User: The target is a bacterial CENP-V/GFA domain-containing protein.

Target sequence: MGLTGGCQCGAIRYEVEGDPLTHALCHCIDCRRSAGAPMVAWTMFPTEAIRITGAPTTYASSTHGRRMFCSTCGTGLFYTNDQNLPGITDIQSATFDDPDAVPAQAHVQTADRIGWMENAHELPSFERYPPQD

Starting minibinder: GKELARATVEMFYLAKKYMTLEDYKELKEAEKKGDRTKVMRKIMKRLVKEHPKDSKVLKKALNDEEFLAQFDNPAFFQSIAFGALARHKKNQ

This is the structural model for those sequences.
Amino acid sequence: MGLTGGCQCGAIRYEVEGDPLTHALCHCIDCRRSAGAPMVAWTMFPTEAIRITGAPTTYASSTHGRRMFCSTCGTGLFYTNDQNLPGITDIQSATFDDPDAVPAQAHVQTADRIGWMENAHELPSFERYPPQD
Amino acid sequence: GKELARATVEMFYLAKKYMTLEDYKELKEAEKKGDRTKVMRKIMKRLVKEHPKDSKVLKKALNDEEFLAQFDNPAFFQSIAFGALARHKKNQ
Repeated sequence: MGLTGGCQCGAIRYEVEGDPLTHALCHCIDCRRSAGAPMVAWTMFPTEAIRITGAPTTYASSTHGRRMFCSTCGTGLFYTNDQNLPGITDIQSATFDDPDAVPAQAHVQTADRIGWMENAHELPSFERYPPQD
Repeated sequence: GKELARATVEMFYLAKKYMTLEDYKELKEAEKKGDRTKVMRKIMKRLVKEHPKDSKVLKKALNDEEFLAQFDNPAFFQSIAFGALARHKKNQ
């Protein structure tokens, strides 16, 4: 079973073999700022299970942390940390062609969660734009 | 190195397949006490013994100080435990 995905513009594509080791929603400050989003969904894979087409740009977010993204369209794609997670590559699972293929398992780093995200599911919801007045 | 990376992946697979809810609870308590490395090593040694065909390099790595230092990181610990928690919920 393989999963596929890539950036918004198509310049970077990836293909993974097998299921992810974990799938978590991270609320930490670094992830939120990196993606410009209230949380980020990550799937961990053995690095050797991933084949990448295209050349992502790397940002050294810390001594050992590396965030990889498409410099053409800005899409964040991968994260590695060879000290904390040797042999592992995180993929932002929202960038899968079929993001429903593997469900998320847990929220992590909720100590940094934006307060209103705790009850975001209770907000009014609209399938498209809300009604105009 | 490369052997460290292989051992890390093996540990994730063993935890995903075999770590129990009781193992998770023990790790959670160890985090409060600062005993995380000792308890994780104990759990992984048990899993390697019970499932030897699922670990080719992890047994040796559990005696390697560089490998064991990873368990001092809370993010690493949290990542390893998700499989056990998810499997328990699926079976209920």

None of these binders has been made or tested, so all structures and binding effects are predictions.

What happens with glutamate in place of the binder's Lys16 and histidine in place of its Phe82?

Advisor: Lys16 hydrogen-bonds to the backbone of target Pro20, and Phe82 rests against target Thr22, Ala24, Ala106 and Val108. The design ranks far worse, so the start remains the incumbent. No reliable bound structure emerges, and neither edit can be singled out.

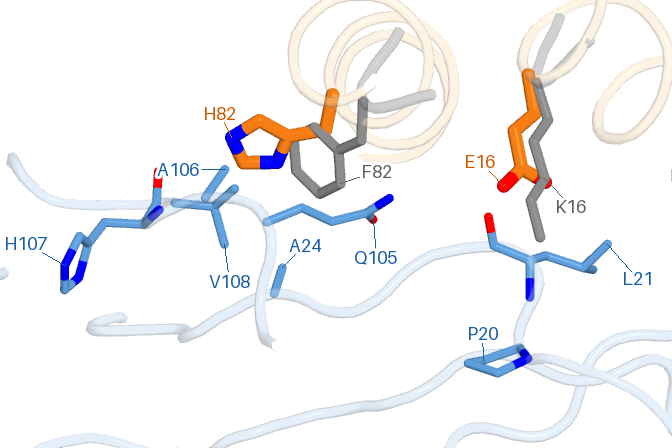
Histidine in place of Phe82 and glutamate in place of Lys16, overlaid on the earlier pose near target Pro20, Ala106 and Val108, with old side chains gray, new ones orange and target residues blue. Only one of the repeated predictions is pictured each time, with dashes for its possible hydrogen bonds; a bond that most other predictions lack is treated as absent in the text.

User: What about methionine in place of Ser79 and leucine in place of Ala86, in binder helix 6?

Advisor: Ser79 touches target Met44, and Ala86 target Gln105. Predicted affinity rises, making this the incumbent. Both contacts persist, while Met79 adds target Leu85 and Leu86 adds target Thr22. The longer side chains probably bury more nonpolar surface, outweighing contacts lost elsewhere.

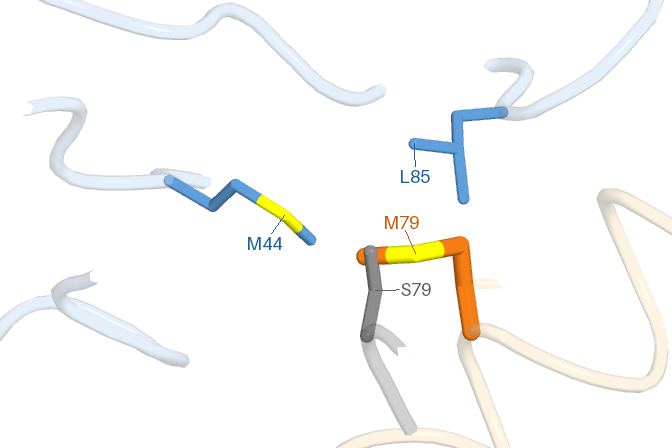
Methionine in place of Ser79, beside target Met44 and Leu85.

User: And tyrosine in place of Lys16, with lysine in place of Gln70?

Advisor: Lys16 bonds to target Pro20, while Gln70, in helix 5, grazes target Gln83 and Pro86. This design is predicted to bind worse. Lys70 bonds to Gln83's backbone and meets Pro86, but Tyr16 only brushes target Leu21 and Gln105. Losing the Pro20 bond may cost more than Lys70 supplies.

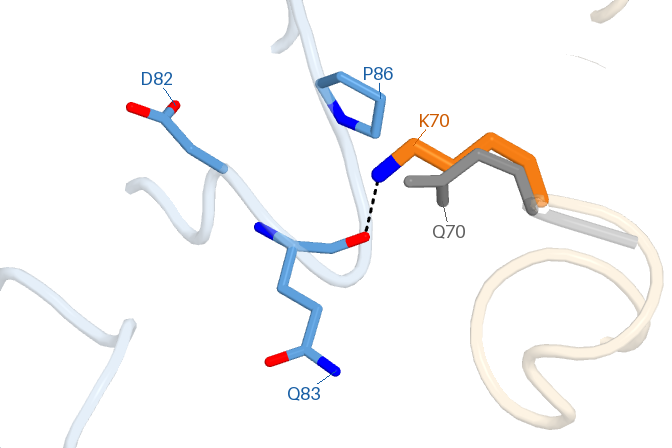
Lysine in place of Gln70, near target Gln83 and Pro86.

User: How about asparagine in place of Phe76 and glycine in place of Met79?

Advisor: Phe76 contacts target Pro86, and Met79 covers target Met44 and Leu85. The pair underperforms in silico. Asn76 bonds to the backbone of target Asn84 and touches Leu85, but Gly79 only skims target Thr22. Lost nonpolar packing is a likely cause, and glycine may also loosen the helix.

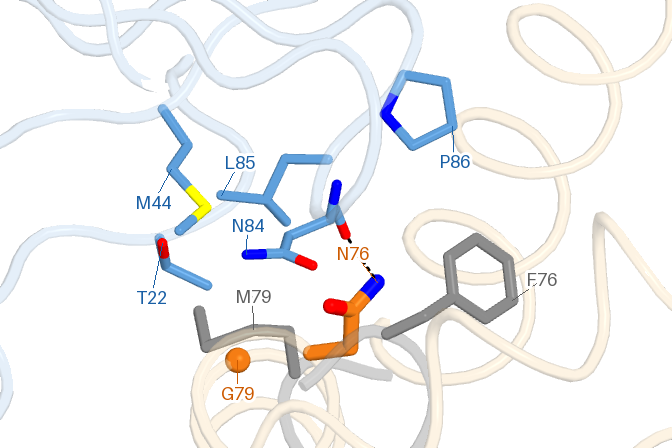
Asparagine in place of Phe76 and glycine in place of Met79, near target Met44, Asn84 and Leu85.

User: What of isoleucine in place of Leu4 and leucine in place of Gln70?

Advisor: Leu4, in helix 1, lies against target Pro86, which Gln70 scarcely reaches. The design ranks better and becomes the incumbent. Both new side chains meet Pro86. Leucine plausibly suits that nonpolar ring better than glutamine does, though neither edit is assessed alone.

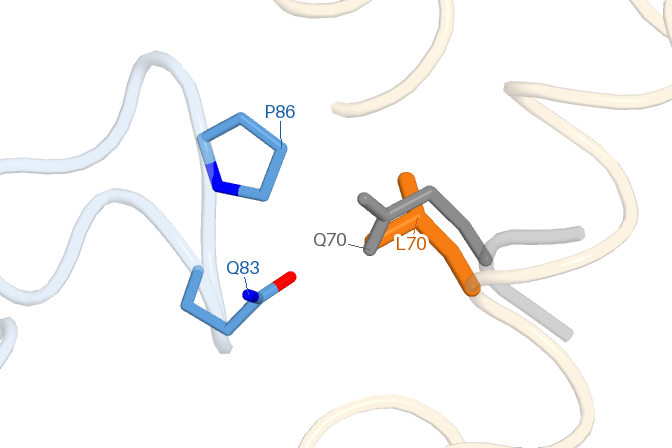
Leucine in place of Gln70, near target Gln83 and Pro86.

User: What does glutamine in place of Lys16 do?

Advisor: Lys16 reaches from helix 1 to the backbone of target Pro20. Predicted affinity falls. Gln16 bonds to the backbone of target Leu21 instead, suggesting that lysine's reach or charge matters beyond simply making a hydrogen bond.

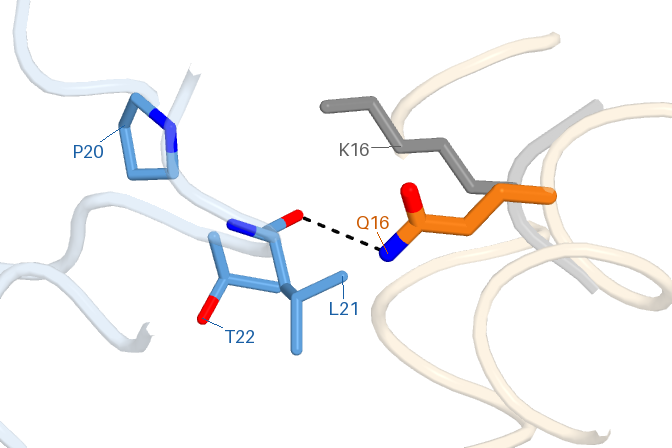
Glutamine in place of Lys16, beside target Pro20 and Leu21.

User: And serine in place of Thr20, with threonine in place of Val48?

Advisor: Thr20, in a binder loop, and Val48, in helix 3, make no lasting contact with the target. The design outperforms the incumbent in silico, and both edits carry forward. The new residues also stay off the target, so contacts do not explain the gain.

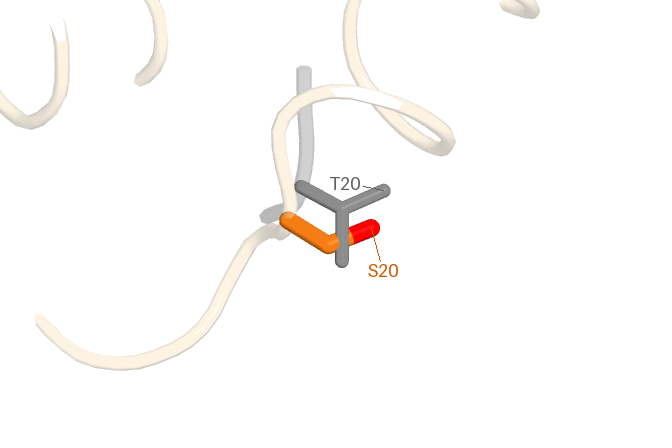
Serine in place of Thr20, with no target residue nearby.

User: How do methionine in place of Ala75 and valine in place of Phe82 fare?

Advisor: Ala75 touches target Asn84, and Phe82 spans target Thr22, Ala24, Ala106 and Val108. Predicted affinity is far lower. Met75 shifts to target Leu85, while Val82 reaches only target Gln105 and Ala106. Valine seems too small to replace the ring, although Met75 may share the blame.

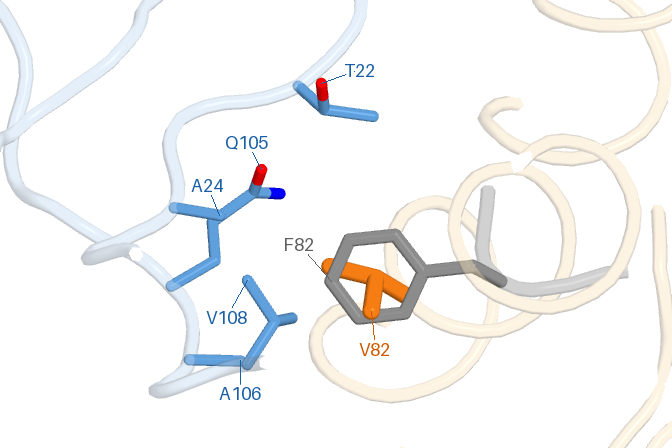
Valine in place of Phe82, near target Thr22, Ala24, Ala106 and Val108.

User: What about glutamine in place of Lys16 together with leucine in place of Phe82?

Advisor: Lys16 holds the backbone of target Pro20, and Phe82 covers the patch around target Val108. This design is predicted to bind far worse. Gln16 again bonds to target Leu21, Leu82 merely grazes Val108, and binder Phe12 loses target Met44 and Ile88. The drop exceeds that with glutamine alone, suggesting that the broad aromatic ring matters.

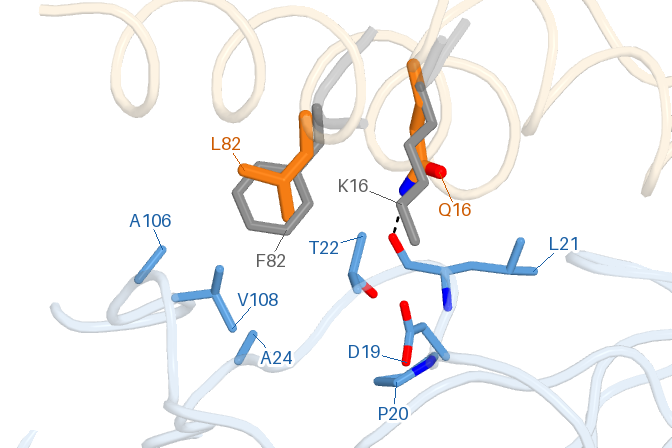
Leucine in place of Phe82 and glutamine in place of Lys16, near target Pro20, Leu21 and Val108.

User: And asparagine in place of Ala75, with tyrosine in place of Met79?

Advisor: Ala75 meets target Asn84, and Met79 target Met44 and Leu85. The design ranks far worse. The new residues keep the same partners, so contacts leave the loss unexplained. A rigid ring may fit less well than methionine, or asparagine may weaken the helix.

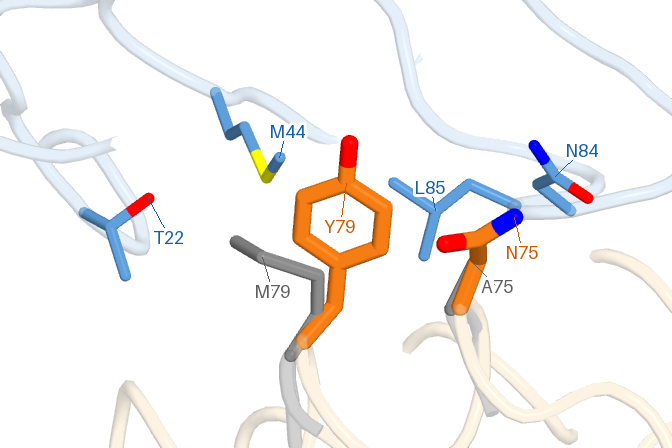
Tyrosine in place of Met79 and asparagine in place of Ala75, near target Met44, Asn84 and Leu85.

User: What follows from threonine in place of Ala5 and tyrosine in place of Lys16?

Advisor: Ala5 lightly touches target Pro86 and Gly87, and Lys16 bonds to target Pro20. Predicted affinity falls sharply. The binder has no dependable placement, so the cause is uncertain, though every design replacing Lys16 so far ranks worse.

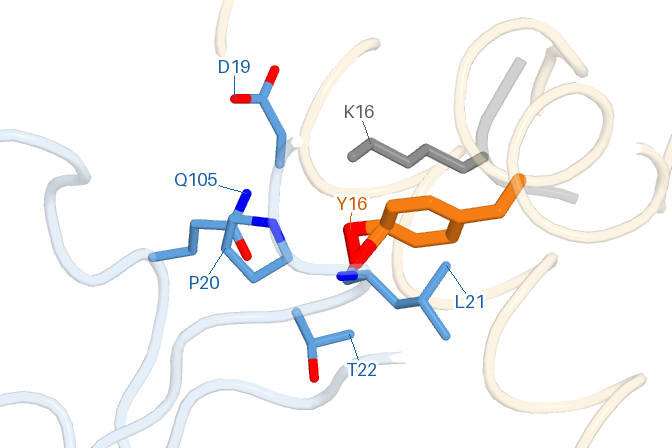
Tyrosine in place of Lys16, near target Pro20, Leu21 and Gln105.

User: How about valine in place of Ala75 and arginine in place of Leu86?

Advisor: Ala75 sits against target Asn84, and Leu86 against target Thr22 and Gln105. The design underperforms in silico. Val75 adds target Leu85, but Arg86 keeps only Gln105, and binder Phe82 loses target Val108. Arginine may unsettle the nonpolar packing there.

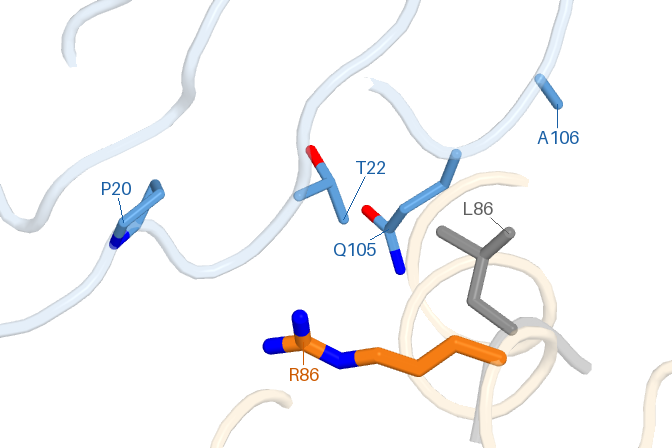
Arginine in place of Leu86, near target Thr22 and Gln105.

User: What about isoleucine in place of Gly83?

Advisor: Gly83, in binder helix 6, just brushes target Thr22. The design is predicted to bind better and becomes the incumbent. Ile83 hardly touches Thr22 either, though binder Lys16 now also leans on target Leu21. Replacing a flexible glycine may steady the helix.

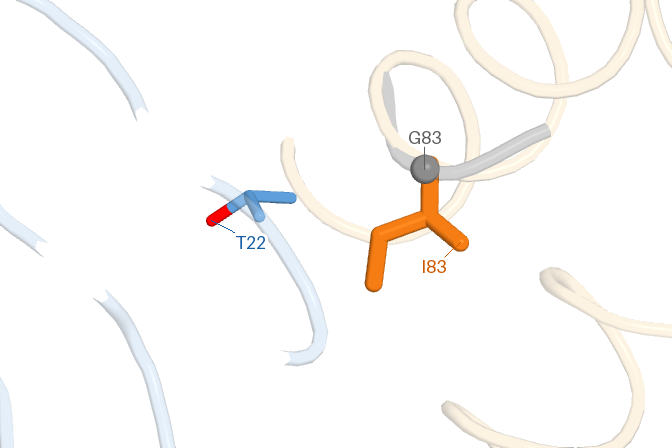
Isoleucine in place of Gly83, beside target Thr22.

User: And isoleucine in place of Val9, with arginine in place of Leu86?

Advisor: Val9 rests on target Pro46, and Leu86 on target Thr22 and Gln105. Predicted affinity is much lower. Ile9 keeps Pro46, Arg86 bonds to Gln105's backbone but leaves Thr22, and binder Phe82 loses target Ala24. Arginine again looks disruptive, though isoleucine's extra bulk could contribute.

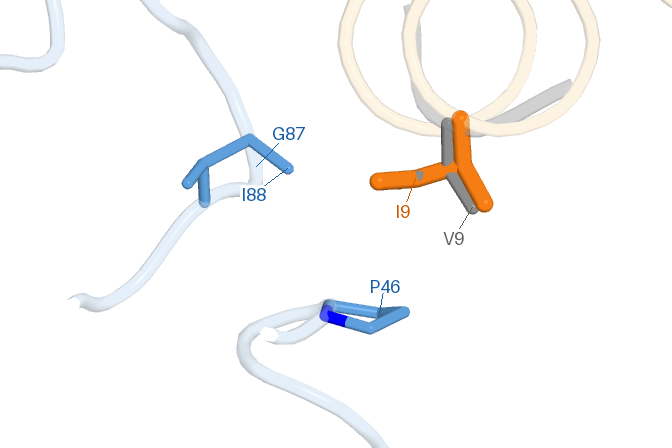
Isoleucine in place of Val9, near target Pro46 and Ile88.

User: What of tryptophan in place of Phe12 and histidine in place of Tyr13?

Advisor: Phe12, in helix 1, nestles among target Leu21, Met44, Leu85 and Ile88, while Tyr13 touches target Leu21 and Pro46. The design ranks far worse. Trp12 keeps the same partners, but His13 loses Pro46 and binder Ile4 loses target Pro86. The larger ring may displace the helix.

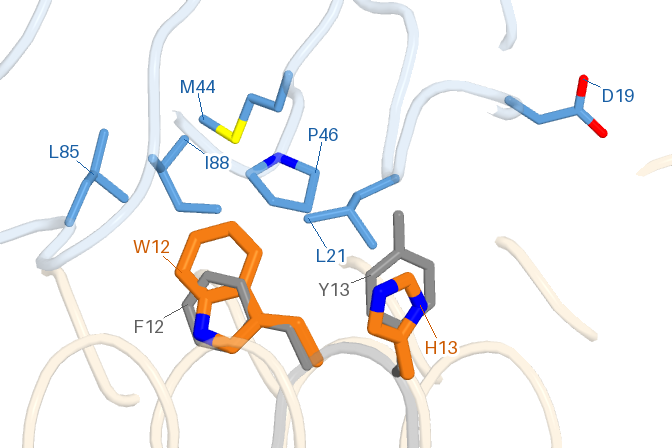
Tryptophan in place of Phe12 and histidine in place of Tyr13, near target Leu21, Met44 and Pro46.

User: How does arginine in place of Tyr13 fare?

Advisor: Tyr13 lies against target Leu21 and Pro46. Predicted affinity is about the same, so the incumbent stays. Arg13 only skims those residues and target Glu48, suggesting that tyrosine's packing is dispensable.

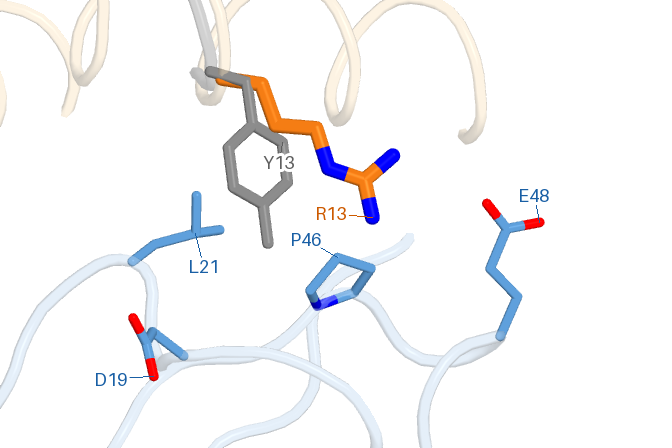
Arginine in place of Tyr13, near target Leu21, Pro46 and Glu48.

User: And lysine in place of both Glu22 and Asn63?

Advisor: These residues, in binder helices 2 and 4, have no persistent target partner. The design ranks about level and is not kept. Neither lysine engages the target, which probably explains the indifference.

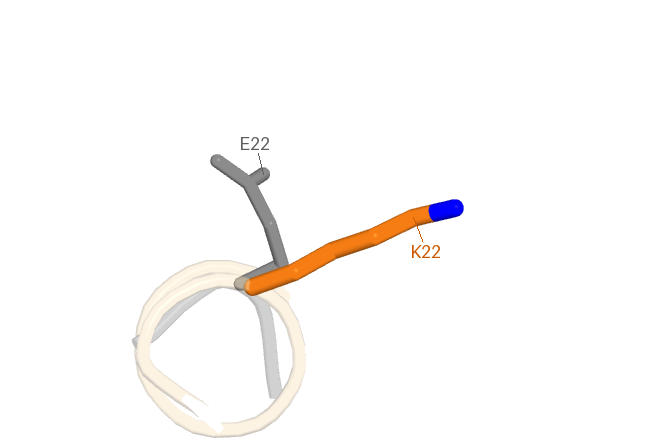
Lysine in place of Glu22, with no target residue nearby.

User: What about methionine in place of Ala5?

Advisor: Ala5 grazes target Pro86 and Gly87. Predicted affinity is essentially unchanged, and alanine stays. Met5 makes fuller contact with both, but added contact need not bring a net gain.

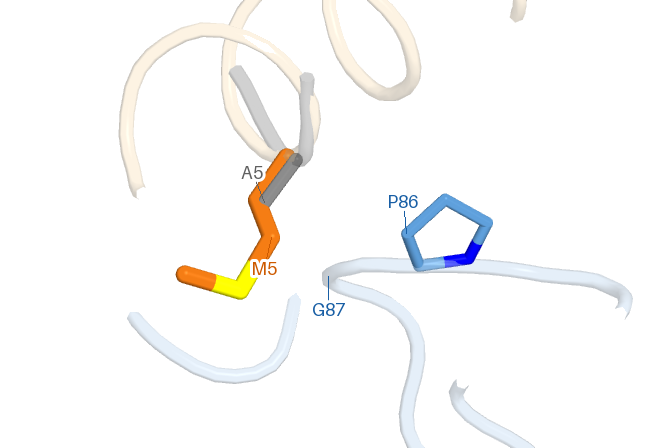
Methionine in place of Ala5, beside target Pro86 and Gly87.

User: And arginine in place of Tyr13, with leucine in place of Met40?

Advisor: Tyr13 contacts target Leu21 and Pro46, while Met40, in binder helix 3, has no regular target contact. The design performs about equally in silico, leaving the incumbent standing. Arg13 again makes only glancing contacts and Leu40 stays off the target, so both edits appear tolerated.

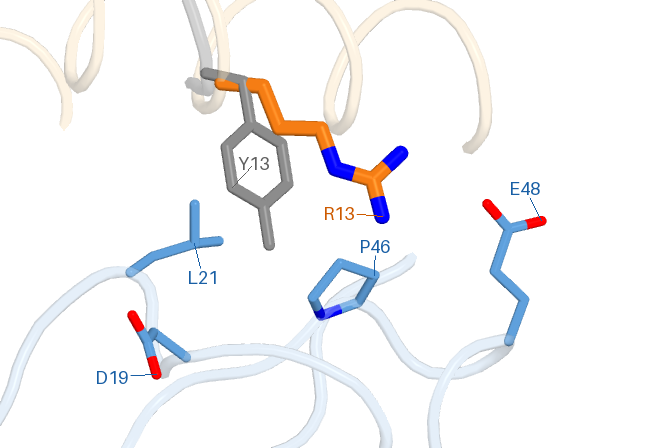
Arginine in place of Tyr13, beside target Leu21, Pro46 and Glu48.

User: Which design is best overall, and what does this target want?

Advisor: The incumbent that gains Ile83 is best, ranking far better than the start. It also carries Ile4, Ser20, Thr48, Leu70, Met79 and Leu86.

Its sequence: GKEIARATVEMFYLAKKYMSLEDYKELKEAEKKGDRTKVMRKIMKRLTKEHPKDSKVLKKALNDEEFLALFDNPAFFQMIAFIALLRHKKNQ

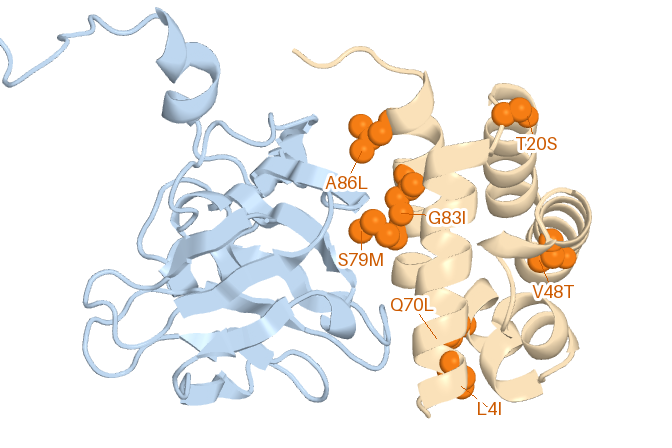
The final complex, with the target pale blue, the binder pale orange and side chains that differ from the start as orange spheres.

The predictions favor a largely nonpolar face built on binder helices 1 and 6. Phenylalanine at 12 and flexible methionine at 79 cover target Met44 and Leu85, while phenylalanine at 82 spans target Thr22, Ala24, Ala106 and Val108. Aliphatic side chains surround them: binder Ile4 and Leu70 on target Pro86, Val9 on target Pro46, Ala75 on target Asn84, and Leu86 on target Thr22 and Gln105. Isoleucine is preferred to glycine at binder position 83.

Among polar contacts, the predictions favor binder Lys16 bonding to the backbone of target Pro20. The final model also shows a salt bridge from binder Arg6 to target Glu48 and a hydrogen bond from binder Asn73 to target Asn84, though no edit probes either.

The predictions argue against replacing binder Lys16 or shrinking Phe82. On the weaker evidence of paired edits, they also disfavor glycine or tyrosine at 79, arginine at 86, larger residues at 75, and tryptophan at 12 with histidine at 13.